Client: The target is an ankyrin repeat domain-containing protein from Parelaphostrongylus tenuis: MTASDLKTQPLRKAAFFNDVQSIAQLIEAGRSLYEQDMHGNTAFLISTMLGHREATALLLAHNAPVKVKNCDGWNPLIEAVSYGDRQIMTEVLRKLKTQSRMGPS

The starting nanobody, numbered sequentially, is: QVQLQESGGGLVQAGGSLRLSCVASGRTEDIDIMVWFRQAPGKERKFVAAIQGGRTRYAESVKGRFTISRDNAKNTVHLQMNSLKPEDTAVYYCHSISSSTGDEYWGKGTQVTVSS

Here is the predicted structure of the unmutated complex.
């Protein structure tokens, strides 16, 4: 990924394609985990919706917000449960408890 | 606190149907998602179906045969199980999750046995 790509490529696009290398590089370059598209989707919400386990795990490791909803009020919990990946579900639930006590801001 | 109680399990012939119910009591206004899991003897507990705000999801092994539904007025979730197979034999657990707090609640389970 070029220096120009690091400045212009959205984190959510890397999440859409399960591009874990680009996700890591974009996060290291300071891209916000709170960036939302015109539908209110974050990179984390996109990766969970598409079943991208590696991207989802990486975003969780960087403390991506899990209490996010898109413009339709949709959140990642039902997808996390439905994929049957206990590690991802456990991490989402753990972060829900932690982020809930501090509240979204 | 939320308490979950399953009912409707039993013995049924292959090809038959059962309808499970899970009644939630206590602080039910915090419940966001209702889930059915099942556990066959000696196996791990596995996802069956979930419902959240009108959205539903199913395990691939039950799609087209099982239907999850929710009656919020009665704080009840149902699992309609059609075209049952011996491999559907398991204890079925009701599970709920608060998406705002991450708190989880489990029922005690109801046995479903499908004979050939």
């Amino acid at each position: 990924m070029t220096a120009s790509d690091l400045k212009t490529q959205p984190l959510r696009k890397a999440a859409f394609f399960n591009d874990v290398q680009s996700i890591a590089q974009l996060i290291e370059a300071g891209r916000s985990l709170y960036e939302q598209d015109m539908h209110g989707n974050t990179a984390f919400l996109i990766s969970t919706m598409l079943g991208h386990r590696e991207a989802t795990a990486l975003l969780l490791a960087h403390n991506a917000p899990v209490k996010v909803k898109n413009c339709d009020g949709w959140n990642p919990l039902i997808e996390a449960v439905s994929y049957g990946d206990r590690q991802i579900m456990t991490e989402v639930l753990r972060k829900l408890k932690t982020q809930s006590r501090m509240g979204p801001s | 606190q939320v308490q979950l109680q399953e009912s409707g399990g039993g013995l049924v012939q292959a090809g038959g149907s059962l309808r499970l119910s899970c009644v939630a009591s206590g602080r039910t206004e915090d419940i966001d998602i209702m889930v059915w899991f099942r556990q066959a003897p000696g196996k791990e507990r596995k996802f069956v179906a979930a419902i959240q705000g009108g959205r539903t999801r199913y395990a691939e092994s039950v799609k087209g045969r099982f239907t999850i539904s929710r009656d919020n007025a009665k704080n009840t979730v149902h699992l309609q199980m059609n075209s049952l197979k011996p491999e559907d034999t398991a204890v079925y657990y009701c599970h709920s999750i608060s998406s705002s707090t991450g708190d989880e609640y489990w029922g005690k389970g109801t046995q479903v046995t499908v004979s050939s």

Consultant: All structures and binding outcomes here are predicted by a model, not measured.

Client: The first candidate changes the binder's I to W at position 33 and R to Y at position 57. What happens?

Consultant: Computed binding drops sharply, so the starting design stays. There, I33 in CDR1 rests against the target's helical L77, I78 and V81, while R57 in CDR2 meets target I78 and S82 and forms a salt bridge with E79. The candidate cannot be placed reliably, so crowding and the lost charge are only possible causes.

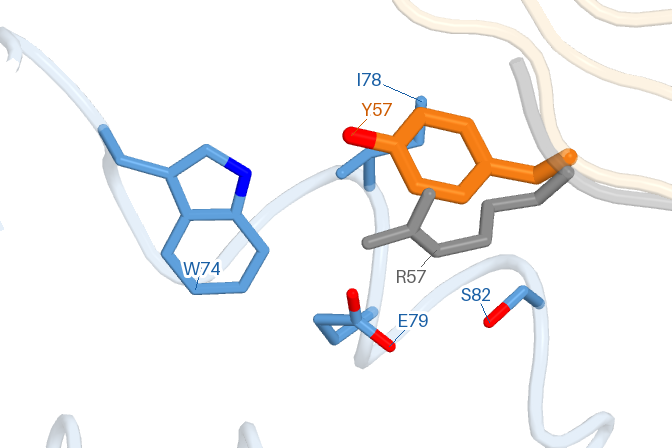
R to Y at position 57, overlaid on the earlier pose, with the old side chain gray, the new one orange and target W74, I78, E79 and S82 blue. Only one of the repeated predictions is pictured each time, with dashes for its possible hydrogen bonds; the text counts only contacts that most of the models share.

Client: What about S to V at position 100?

Consultant: Computed binding holds about level, and the substitution is not kept. This CDR3 residue trades a backbone hydrogen bond to the target's S100 for one to target K67. Bonding through the backbone may explain why this side-chain swap matters little.

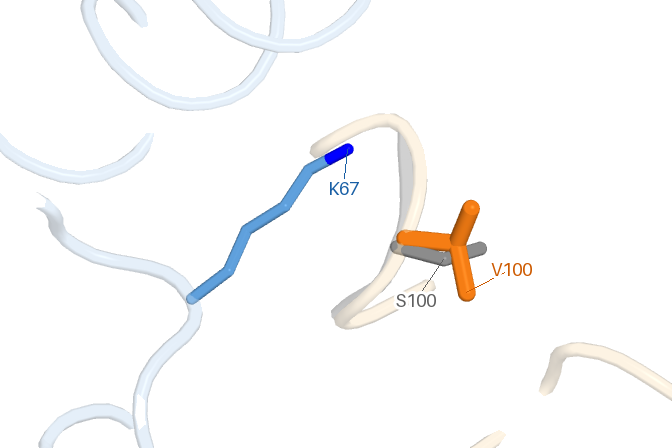
S to V at position 100, beside target K67.

Client: And I to L at position 33, S to D at position 100 and E to D at position 104?

Consultant: Computed binding goes up, making this the best design so far. L33 keeps target L77 and I78, though not V81, and D100 makes a backbone hydrogen bond to target K67. Where E104 leans on target L93, the shorter D104 pairs with the target's positively charged K97. That salt bridge may help, but no substitution can be credited alone.

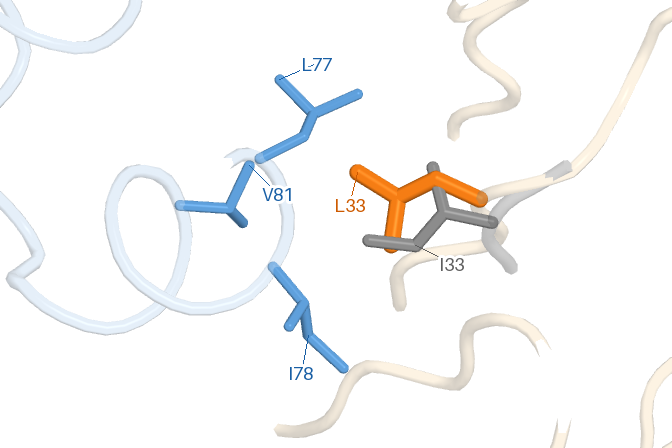
I to L at position 33, with target L77, I78 and V81.

Client: From there, D to T at position 100 and G to Y at position 102?

Consultant: Computed binding falls steeply, and both are dropped. Beforehand, D100 bonds to target K67 and G102 only grazes target L93, L96 and K97. Tyrosine may be too bulky for this part of CDR3, but there is no dependable structure to show it.

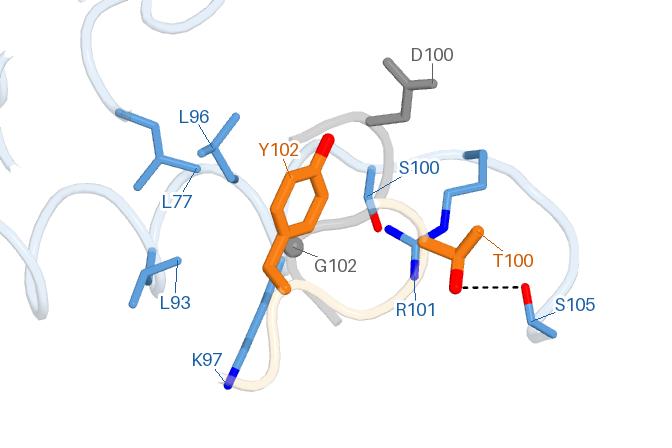
G to Y at position 102 and D to T at position 100, near target L93, L96, K97 and R101.

Client: How about I to V at position 97, S to H at position 99 and D to I at position 104?

Consultant: Computed binding goes down, so none is kept. V97 retains isoleucine's contacts with target L77 and L93, and H99 lies against target K67, K69, N75 and L77, where serine makes little contact. I104 loses the salt bridge to target K97, but binder D103 takes it over, so the contacts don't clearly explain the decline.

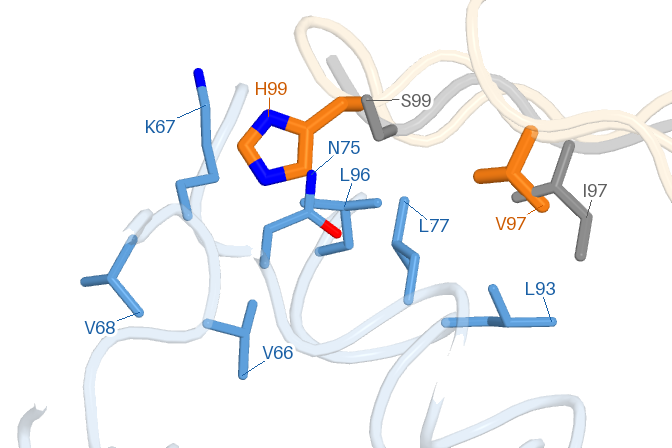
S to H at position 99 and I to V at position 97, with target K67, N75, L77 and L93.

Client: Take I to V at position 51, D to I at position 100 and D to T at position 104.

Consultant: A large fall in computed binding rules these out, and the binder's placement becomes uncertain. I51 hardly reaches the target, whereas the aspartates engage its K67 and K97. Removing negative charges near those lysines is a plausible cause.

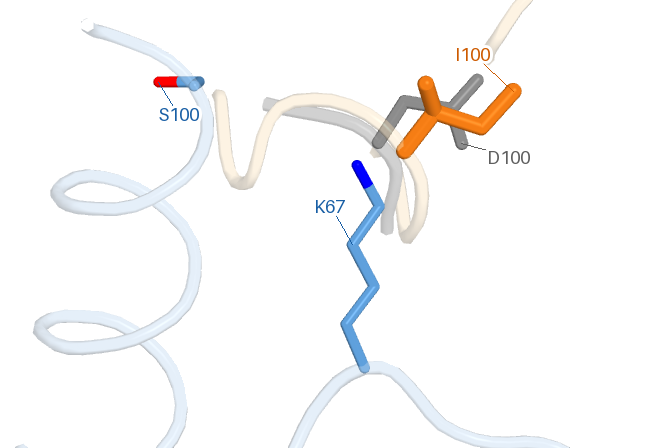
D to I at position 100, beside target K67 and S100.

Client: What of L to F at position 33, R to S at position 55 and D to M at position 100?

Consultant: Computed binding is far lower, and the best design so far stands. Its L33 touches target L77 and I78, its R55 also meets I78, and its D100 bonds to target K67. Phenylalanine may overfill that space, but with all three loops altered and no trustworthy complex, the cause stays open.

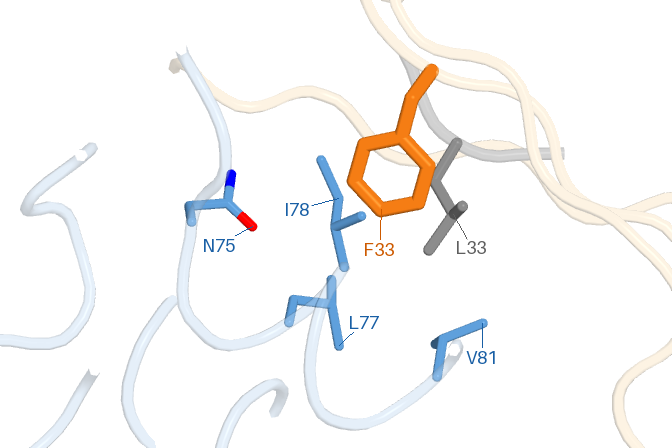
L to F at position 33, with target N75, L77, I78 and V81.

Client: And S to L at position 99 alone?

Consultant: Computed binding rises, and L99 is carried forward. Serine only brushes the target, while leucine settles against its K67 and N75, probably filling space that serine leaves empty. Binder Q52 also gains a hydrogen bond to the backbone of target I78.

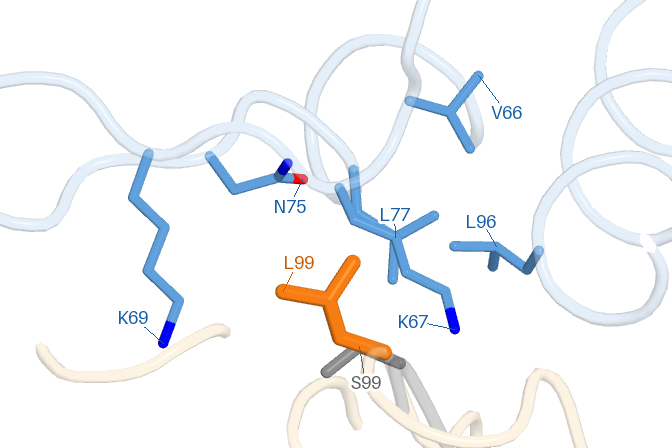
S to L at position 99, near target K67, N75, L77 and L96.

Client: What does I to L at position 51 do?

Consultant: Computed binding is essentially unchanged, so I51 stays. Either side chain scarcely reaches target I78, which suggests little direct role at the interface.

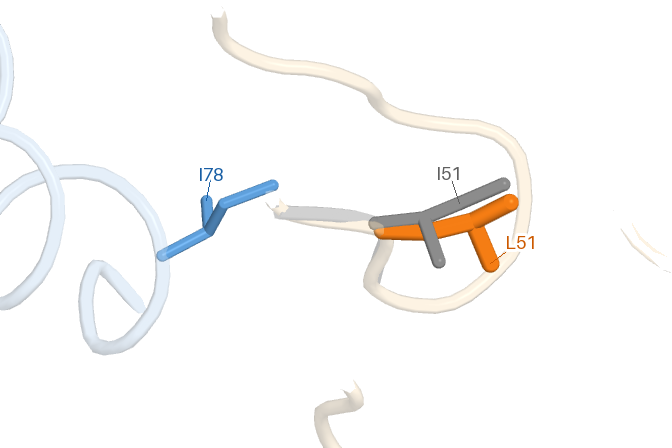
I to L at position 51, beside target I78.

Client: Consider L to E at position 33, Q to Y at position 52 and R to K at position 57.

Consultant: Computed binding plunges, and all are discarded. The original residues surround target I78, with L33 also on the target's L77 and V81, and R57 paired with its E79. Burying glutamate in that hydrophobic patch is probably costly, though no reliable arrangement emerges to separate the effects.

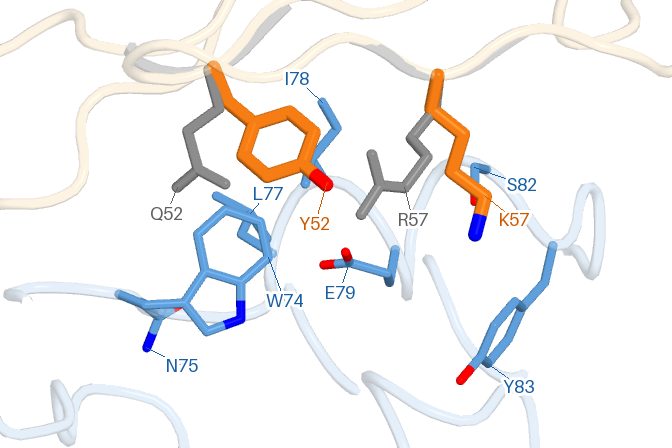
R to K at position 57 and Q to Y at position 52, overlaid on the earlier pose near target I78, E79 and S82.

Client: How do R to K at position 55 and G to A at position 102 fare?

Consultant: They send computed binding far down, and neither stays. K55 keeps target W74, loses I78 and bonds to the backbone of D72. A102 presses against target L96 and K97 but lacks glycine's backbone hydrogen bond to K97. Binder E44 also loses its salt bridge with target R86. The added packing apparently fails to repay these losses.

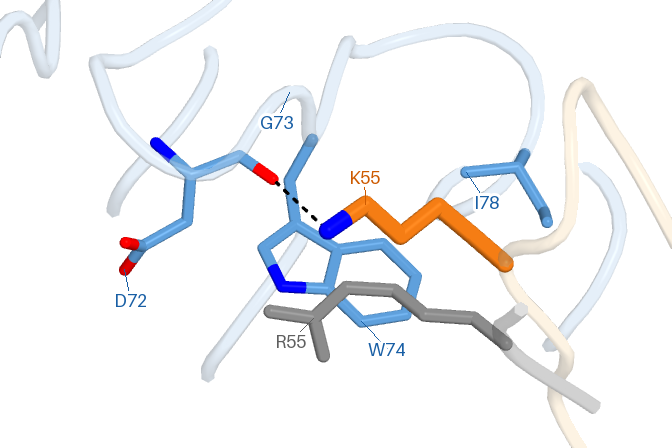
R to K at position 55, with target D72, W74 and I78.

Client: And A to G at position 50 with R to H at position 57?

Consultant: Up goes computed binding, and this becomes the best design so far. G50 largely gives up alanine's contact with target I78. H57 keeps target I78 and S82, and replaces the salt bridge to E79 with packing and a hydrogen bond. Glycine may make room for the ring, but neither substitution appears alone.

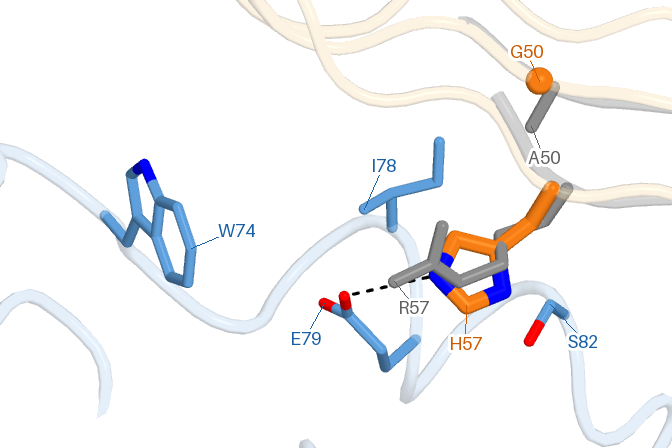
R to H at position 57 and A to G at position 50, with target W74, I78, E79 and S82.

Client: What about G to V at position 50, L to K at position 99 and G to S at position 102?

Consultant: Computed binding sinks a long way, so these are left behind. Beforehand, G50 skims target I78, L99 touches target N75 and G102 bonds to target K97. Lysine could repel the target's K67, and replacing glycines could strain the loops, but the complex is too uncertain to tell.

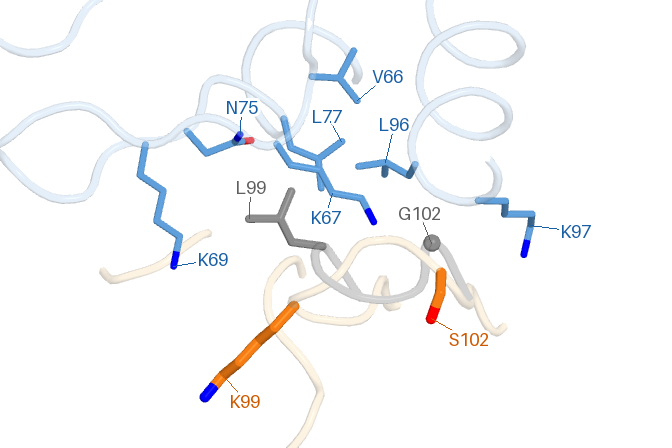
L to K at position 99 and G to S at position 102, overlaid on the earlier pose near target K67, N75 and K97.

Client: And H to R at position 95?

Consultant: Computed binding stays about the same, and H95 remains. Histidine makes only glancing contact with target M89, and arginine with M89 and L93, so this position seems peripheral.

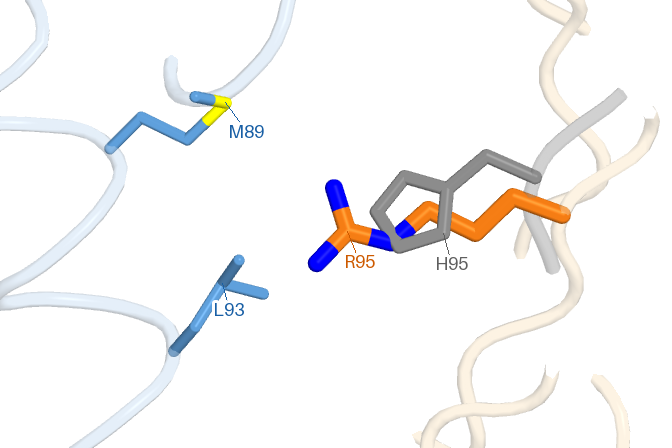
H to R at position 95, beside target M89 and L93.

Client: What follows from Q to E at position 52?

Consultant: Computed binding goes down sharply, so Q52 stays. Glutamate bonds to target N75 but loses glutamine's packing and backbone bond with I78. Binder L33 also lets go of target V81, and H57 of target E79. A likely reason is that charged glutamate, unlike glutamine, cannot donate a hydrogen bond to a backbone carbonyl.

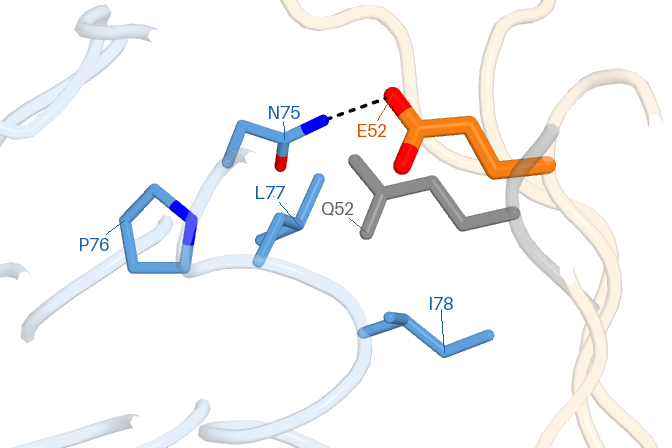
Q to E at position 52, with target N75, L77 and I78.

Client: How about Q to H at position 52, L to E at position 99 and D to R at position 100?

Consultant: Computed binding drops heavily, and none is adopted. H52 touches target L77 and I78 without glutamine's hydrogen bond. E99 bonds to target K67 and N75, replacing leucine's packing. R100 keeps the backbone bond to K67 but loses aspartate's salt bridge to target R101, which it may repel. Binder H57 also loses target E79, and new contacts elsewhere apparently don't compensate.

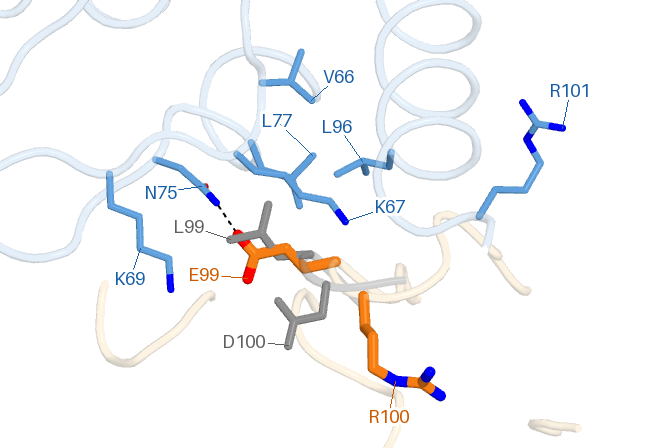
L to E at position 99 and D to R at position 100, near target K67, N75 and R101.

Client: Which design is best overall?

Consultant: The one carrying L33, G50, H57, L99, D100 and D104, with a confidently predicted interface and computed binding far above the start: QVQLQESGGGLVQAGGSLRLSCVASGRTEDIDLMVWFRQAPGKERKFVAGIQGGRTHYAESVKGRFTISRDNAKNTVHLQMNSLKPEDTAVYYCHSISLDTGDDYWGKGTQVTVSS

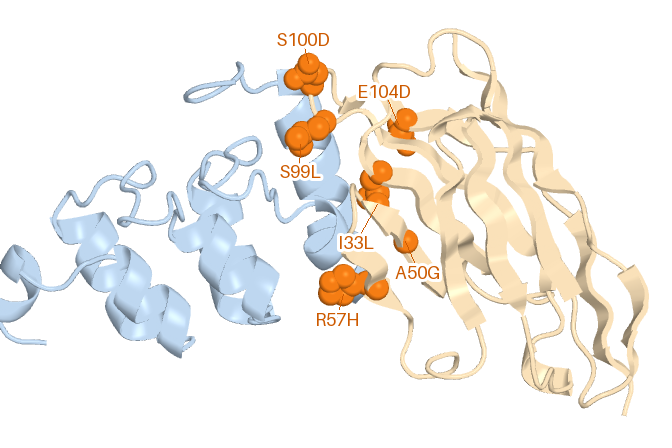
The final complex, with the target pale blue, the binder pale orange and side chains that differ from the start as orange spheres.

Client: So what does this target want from a binder?

Consultant: The predictions favor hydrophobic cover for its L77, I78, V81, M89 and L93, supplied by binder L33, V35, F37, F47 and I97. In CDR2, they favor glutamine at 52 bonding to the backbone of target I78, with R55 and H57 engaging target E79 and glycine at 50 alongside. In CDR3, they favor leucine at 99 against target N75, glycine at 102, and acidic residues facing the target's positive charges: D100 with R101, and D103 with K97.

They most clearly disfavor glutamate at 52. Aromatic or charged residues at 33, charges at 99, larger residues at 102 and loss of the acid at 104 also look risky, though that evidence comes only from combined substitutions.